User: What is the target, and where does the binder sit?

Expert: The target is TusB, a sulfurtransferase complex subunit from a Candidatus Bathyarchaeota archaeon. The site covers a helical stretch from Y84 to D93, a loop at Y95 and D96, and strand residues I4 and R97 to W101. All structures and binding outcomes here are computed, not measured at the bench.

User: Here is the target: MLIILSKSPFVGDYASIFDMALRAVQKGEKVGVLHIHDSCTALTSDEYSKKLVDAGLNVYALKADCEARGLLKKIKKEVKIVDYQDWVKLVMDEYDRIVSWT

And the starting nanobody, numbered sequentially rather than by an antibody scheme: QVQLQESGGGLVQAGGSLRLSCAASGRVASIFIMGWYRQAPGKERELVATINDDGNTYYADSVRGRFTIARDNAKNTVYLQMNSLNPEDTAVYYCNAYLSPSPTSIYDQYWGQGTQVTVSS

Predicted starting complex, target first:
Amino acid sequence: MLIILSKSPFVGDYASIFDMALRAVQKGEKVGVLHIHDSCTALTSDEYSKKLVDAGLNVYALKADCEARGLLKKIKKEVKIVDYQDWVKLVMDEYDRIVSWT
Amino acid sequence: QVQLQESGGGLVQAGGSLRLSCAASGRVASIFIMGWYRQAPGKERELVATINDDGNTYYADSVRGRFTIARDNAKNTVYLQMNSLNPEDTAVYYCNAYLSPSPTSIYDQYWGQGTQVTVSS
């Protein structure tokens, strides 16, 4: 399951998304969270990024959205920065279900 | 019930062209991304081309400049124009899509049955 998160988790219903992700991981499903647009700002928080990684989630951010916000140097190394070609391969090859949270 | 139906495959001489079509039918509320895979005998499946709901496209390096993907949103159909075909393009081509049958944010993956493309030298 790949969750595409557009809005900052600090201003949205993040608890519901995180609970869904944890339940899927507990069932043995591969789960990723792709941060696009304003959600990329949350990845400058060590607490937020570590929480996702420690839960067993694959953590991604779209390079273009991070660059537009000046975030590349502030994002944790555990976060996988992906370009548009990588984004397509994540969606098509790496995951079998997409959840778009806007 | 959603189905993907491919058409347009066949036999063509090297240097020729084919146009593949894939239509999504049944209960389709939205399509996140559609595209084409191919698999030649004894080889791994390869992602060939995609088009997403924003109109952004992807092409494998092996087909860039020769293949063009296009989408008709009114018909829920994607087309793959294949020009300058060579024998290495011989494969079964599979349509693939992430789509939702309802106005939800959950997109499941669907596959077509495949269409054979054979390029003779």

What does the first trial, N56V/N96F, do?

Expert: The binder's N56, in CDR2, rests against target Y84, and its N96, in CDR3, against target M92. The pair is predicted to bind far worse, and the model finds no reliable pose. A phenyl ring may crowd M92, though either swap could be responsible.

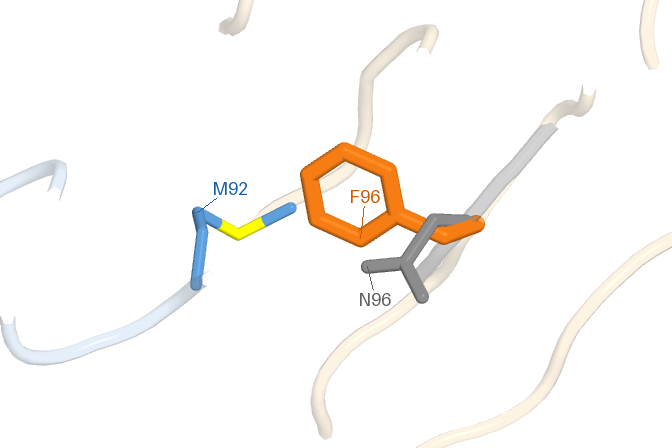
N96F overlaid on the starting pose near target M92, with the old side chain gray, the new one orange and target residues blue. Each close-up shows one of several predicted models, with close polar atoms joined by dashes; the text goes by what most predictions agree on, which may be fewer bonds.

User: What about S105N?

Expert: The binder's S105, in CDR3, lies against target S100 and hydrogen-bonds to its backbone. The swap is predicted to strengthen binding, and it joins the best design so far. Asparagine keeps the same contacts, while binder F32 loses touch with target V91, so the contacts do not explain the gain.

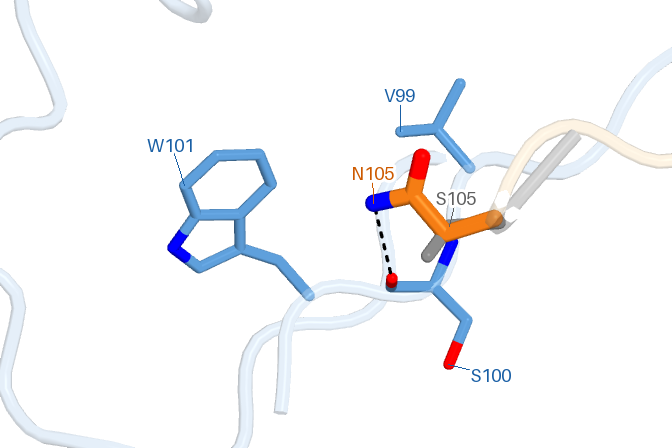
S105N beside target V99, S100 and W101.

User: And T50P/N52D, both in CDR2?

Expert: The binder's T50 sits against target V88 and M92, and its N52 hydrogen-bonds to target Y84. The result is a large predicted loss, with no trustworthy pose. Proline may distort the binder's strand, or aspartate may bring an unwelcome charge beside Y84.

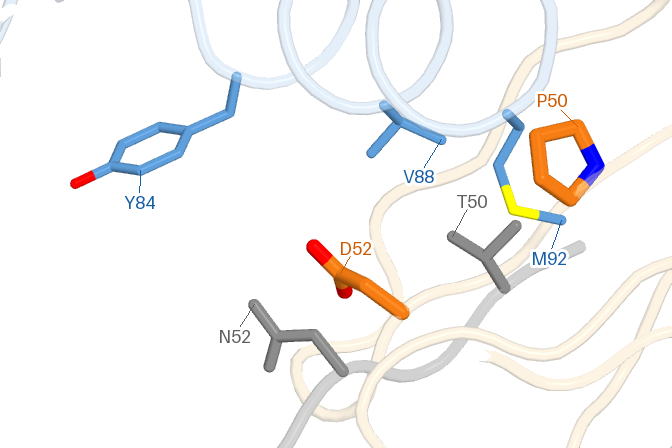
T50P/N52D with target Y84, V88 and M92.

User: How does N105D/Q109Y fare?

Expert: In CDR3, the binder's N105 pairs backbone to backbone with target S100, and its Q109 does likewise with target D96, which it also leans on. This variant is far less likely to bind, by the model, which cannot place it with confidence. Added charge or a bulky ring could upset the pairing, but the two effects cannot be separated.

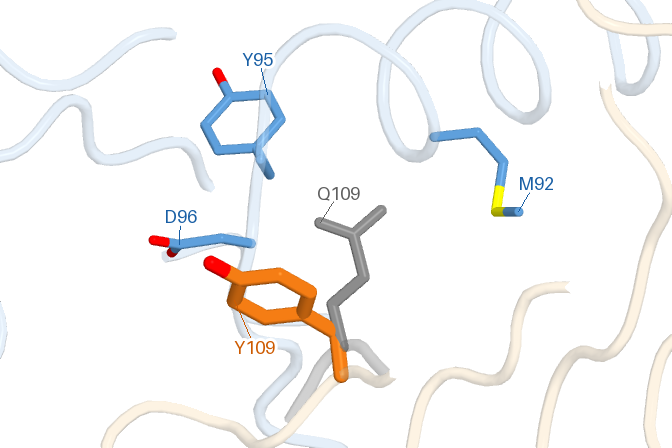
Q109Y overlaid on the earlier design's pose, near target M92, Y95 and D96.

User: What happens with N56R/S102G?

Expert: The binder's N56 touches target Y84, while its S102, in CDR3, has no lasting target contact. Together the swaps are predicted to weaken binding. R56 still meets Y84, and binder Y107 gains contact with target I4, V99 and S100. However, binder F32 leaves target I4 and I98, and binder Y37 loses its hydrogen bond to target D93. Glycine may loosen the loop and shift how it settles.

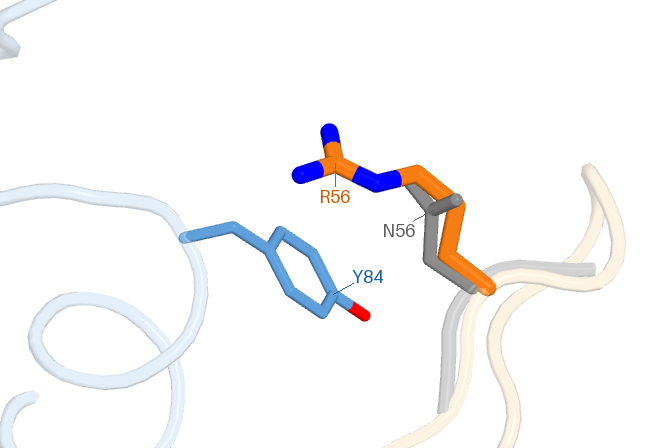
N56R beside target Y84, with the old binder overlaid on the new pose.

User: And N52I/N96G?

Expert: The binder's N52 supplies a hydrogen bond to target Y84, and its N96 contacts target M92. Predicted binding is much worse, and no dependable pose emerges. Isoleucine cannot make that side-chain bond and glycine has no side chain to offer M92, so either change could matter.

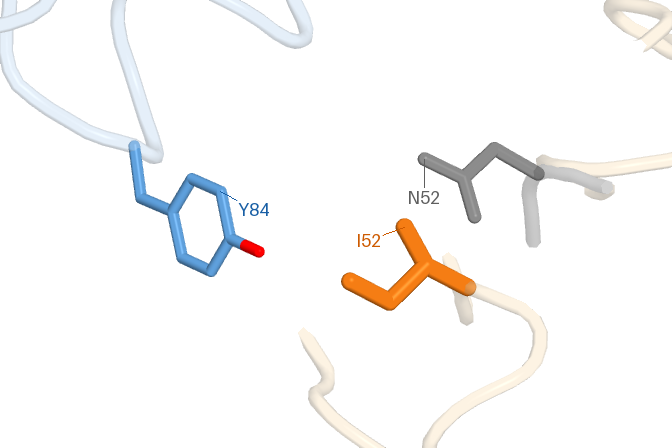
N52I next to target Y84.

User: What does N56R do alone?

Expert: It replaces the binder asparagine lying against target Y84. Predicted binding is about the same, so the swap is not kept. Arginine also rests on Y84, and a few added contacts elsewhere, including binder F32 with target V91, bring no clear benefit. This points to S102G as the likely source of the loss when the two are combined.

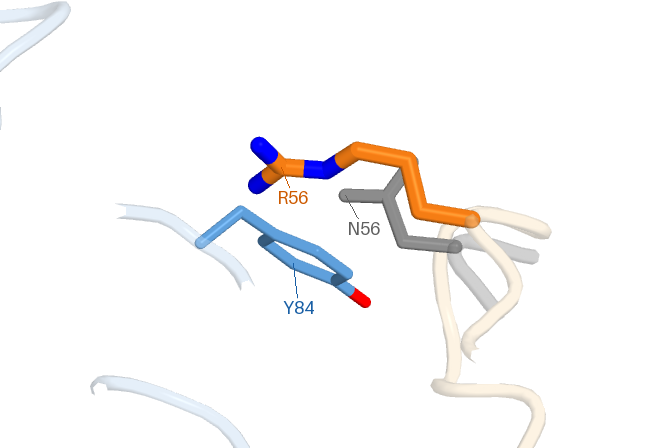
N56R alongside target Y84.

User: What about N56R/Q109K?

Expert: The binder's N56 contacts target Y84, and its Q109 lies against target D96, sharing a backbone hydrogen bond. This pair is predicted to bind far better and becomes the best design so far. R56 stays on Y84, while K109 keeps the D96 contacts and hydrogen-bonds to the backbone of target M92 and Y95. Since N56R alone changes little, Q109K probably drives the gain. Its positive tip plausibly suits the backbone carbonyls at the helix end and the acidic D96 nearby.

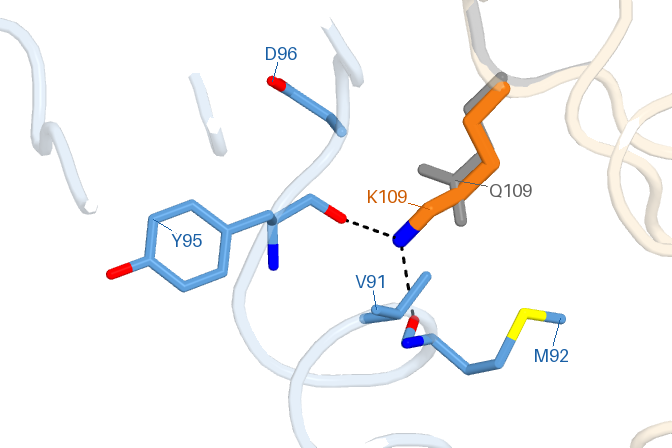
Q109K with target V91, M92, Y95 and D96.

User: How does Y98R/Y107R turn out?

Expert: Both are in CDR3. The binder's Y98 lies across target V91, M92, D96, R97 and I98, and hydrogen-bonds to the backbone of V91, Y95 and D96. Its Y107 rests on target I98 and pairs with that residue's backbone. The swaps bring a large predicted loss. R98 keeps some of the tyrosine's contacts, but R107 has no persistent ones, and the salt bridge from binder D108 to target R97 disappears. Losing the ring at binder position 107 may unseat the loop from the target strand, though neither swap is tested alone.

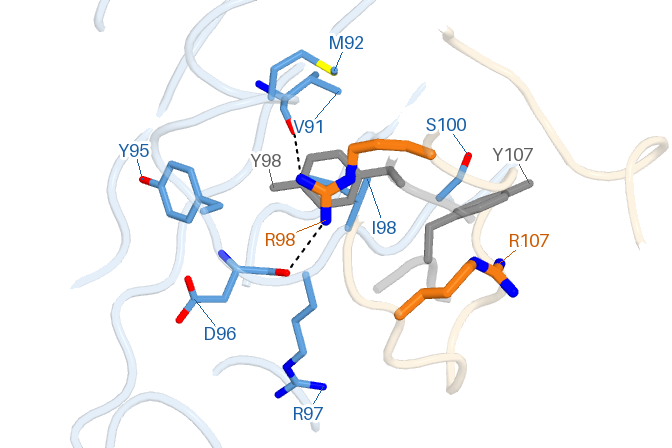
Y98R/Y107R with target V91, M92, Y95, D96, R97, I98 and S100.

User: And R56S/Y98K?

Expert: The binder's R56 leans on target Y84, and its Y98 spans the helix end, loop and strand, from target V91 to I98. The variant is more likely to bind, by the model, and both swaps enter the best design so far. S56 still touches Y84. K98 hydrogen-bonds to the backbone of target V91 and Y95 and lies against D96 and I98, while binder F32 and I33 gain contact with V91. Lysine may suit the carbonyls here and leave its neighbors more room, but the credit cannot be assigned to one swap.

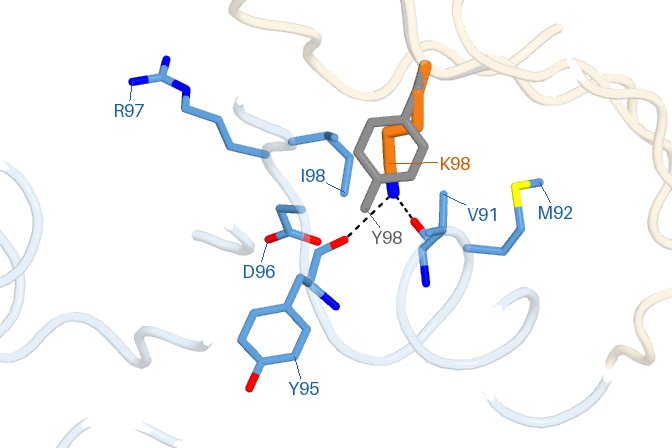
Y98K among target V91, M92, Y95, D96, R97 and I98.

User: What does T57F do?

Expert: The binder's T57, in CDR2, only grazes target Y84. The prediction is essentially unchanged, and threonine stays. The phenyl ring is just as marginal a contact, so it probably buries little extra surface.

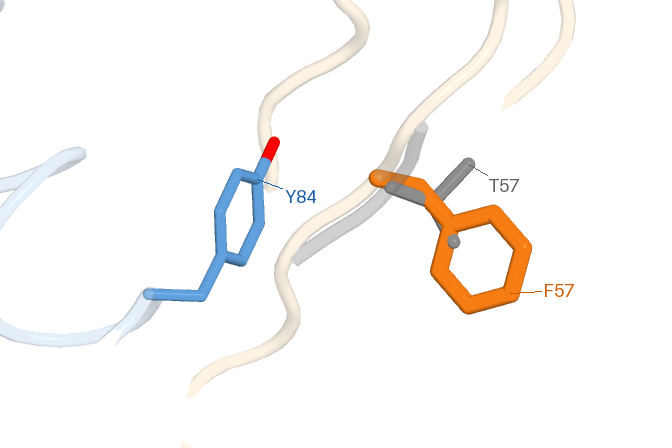
T57F near target Y84.

User: What about F32I/D108K?

Expert: The binder's F32, in CDR1, nestles among target I4, W87, V91 and I98, and its D108, in CDR3, forms a salt bridge with target R97. The pair is predicted to weaken binding greatly. I32 merely brushes I4, and K108 hardly reaches target D96 and R97. Isoleucine seems too short for this hydrophobic patch, and lysine puts a positive charge near an arginine. Both could contribute.

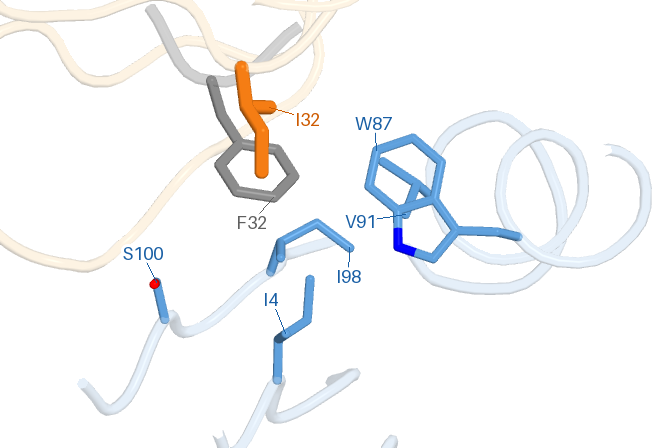
F32I with target I4, W87, V91, I98 and S100.

User: And F32Y?

Expert: The binder's F32 again starts against target I4, W87, V91 and I98. Predicted binding holds roughly level, and phenylalanine is retained. Tyrosine reaches the same residues, suggesting that the ring does the work and the hydroxyl is simply tolerated.

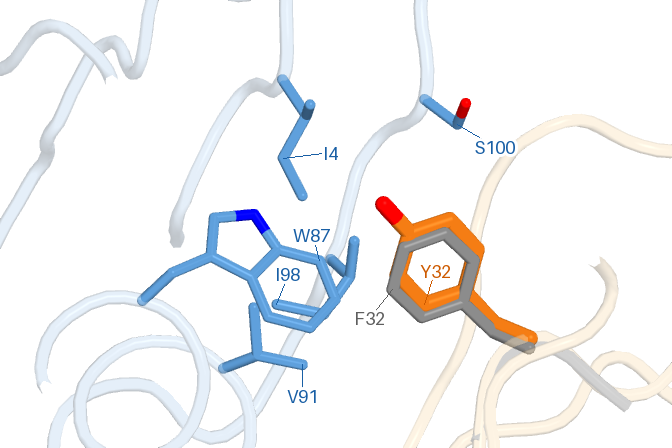
F32Y with target I4, W87, V91, I98 and S100.

User: How about T57D?

Expert: The binder's T57 has only its glancing contact with target Y84. The model sees no real change in binding, and the swap is dropped. Aspartate also skims Y84, while binder S56 loses contact with it. With ring and acid both tolerated, this position appears peripheral.

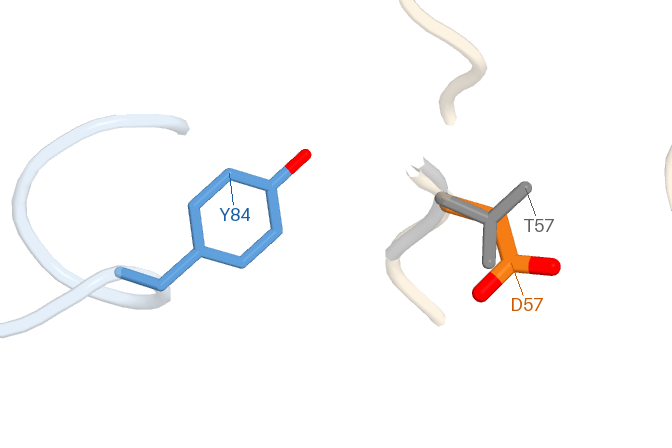
T57D near target Y84.

User: What happens with K98H/K109Q?

Expert: The binder's K98 hydrogen-bonds to the backbone of target V91 and Y95 and touches D96 and I98. Its K109 now forms a salt bridge with target D96. This design is predicted to bind much worse. H98 keeps the V91 bond and touches target M92 and I98, while Q109 bonds only to the M92 backbone. Neither holds D96, and binder I106 and D108 both let go of target R97. Removing positive charge near D96 is a likely cause, consistent with the earlier predicted gain on introducing K109.

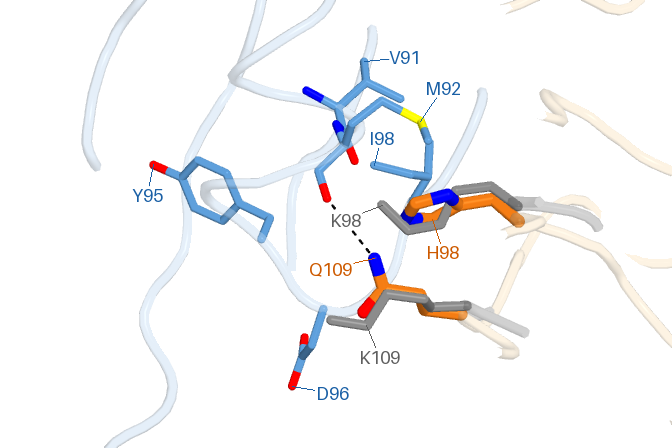
K98H/K109Q with target V91, M92, Y95, D96 and I98.

User: And Y58W/K98Y?

Expert: The binder's Y58, in CDR2, lies on target Q85 and V88, and its K98 reaches the backbone of target V91 and Y95. The predicted loss is large, and the model settles on no convincing pose. Earlier designs dock with tyrosine at binder position 98, so the bulkier W58 is a suspect, although this trial does not isolate it.

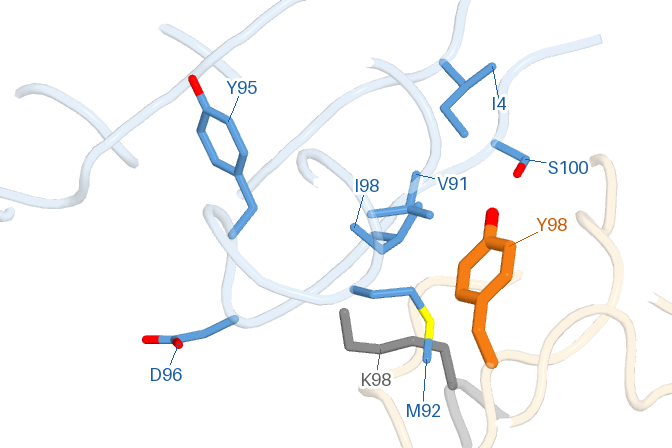
K98Y with target I4, V91, M92, Y95, D96, I98 and S100.

User: Which design comes out best overall?

Expert: The one carrying N56S/Y98K/S105N/Q109K. It is predicted to bind far better than the start, with a confidently modelled interface.

Its sequence is: QVQLQESGGGLVQAGGSLRLSCAASGRVASIFIMGWYRQAPGKERELVATINDDGSTYYADSVRGRFTIARDNAKNTVYLQMNSLNPEDTAVYYCNAKLSPSPTNIYDKYWGQGTQVTVSS

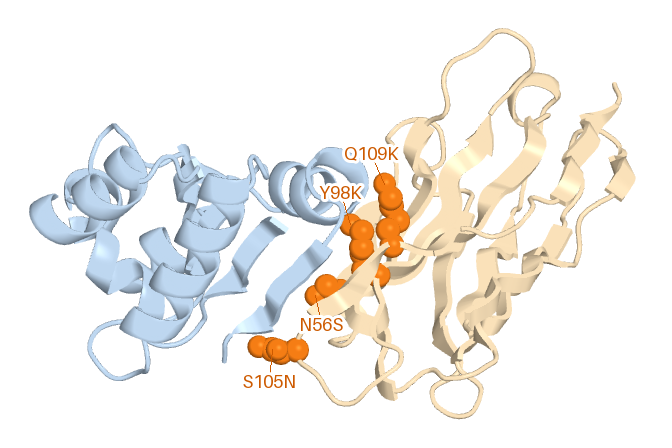
The final complex, with the target pale blue, the binder pale orange and side chains that differ from the start as orange spheres.

User: So what does this target want from a binder?

Expert: The predictions favor an aromatic ring at binder position 32, either phenylalanine or tyrosine, against target I4, W87, V91 and I98. They also favor lysines at binder positions 98 and 109, by the helix end and target D96, with stronger evidence for 109. Along the target strand, the preferred design has binder N105 and Y107 pairing with the backbone of S100 and I98, and binder D108 answering R97's charge.

On the helix, that design surrounds target M92 with binder I33, Y37, L47, T50 and N96. Binder Y58 covers target Q85 and V88, and binder N52 hydrogen-bonds to target Y84. Binder positions 56 and 57 look more forgiving.

The predictions argue against removing the binder's rings at 32 or 107, reversing its charge at 108, stripping its lysines or putting glycine at 102. Replacing binder T50, N52, Y58 or N96 also looks risky. These warnings come from paired swaps, so the blame on any single position remains an inference.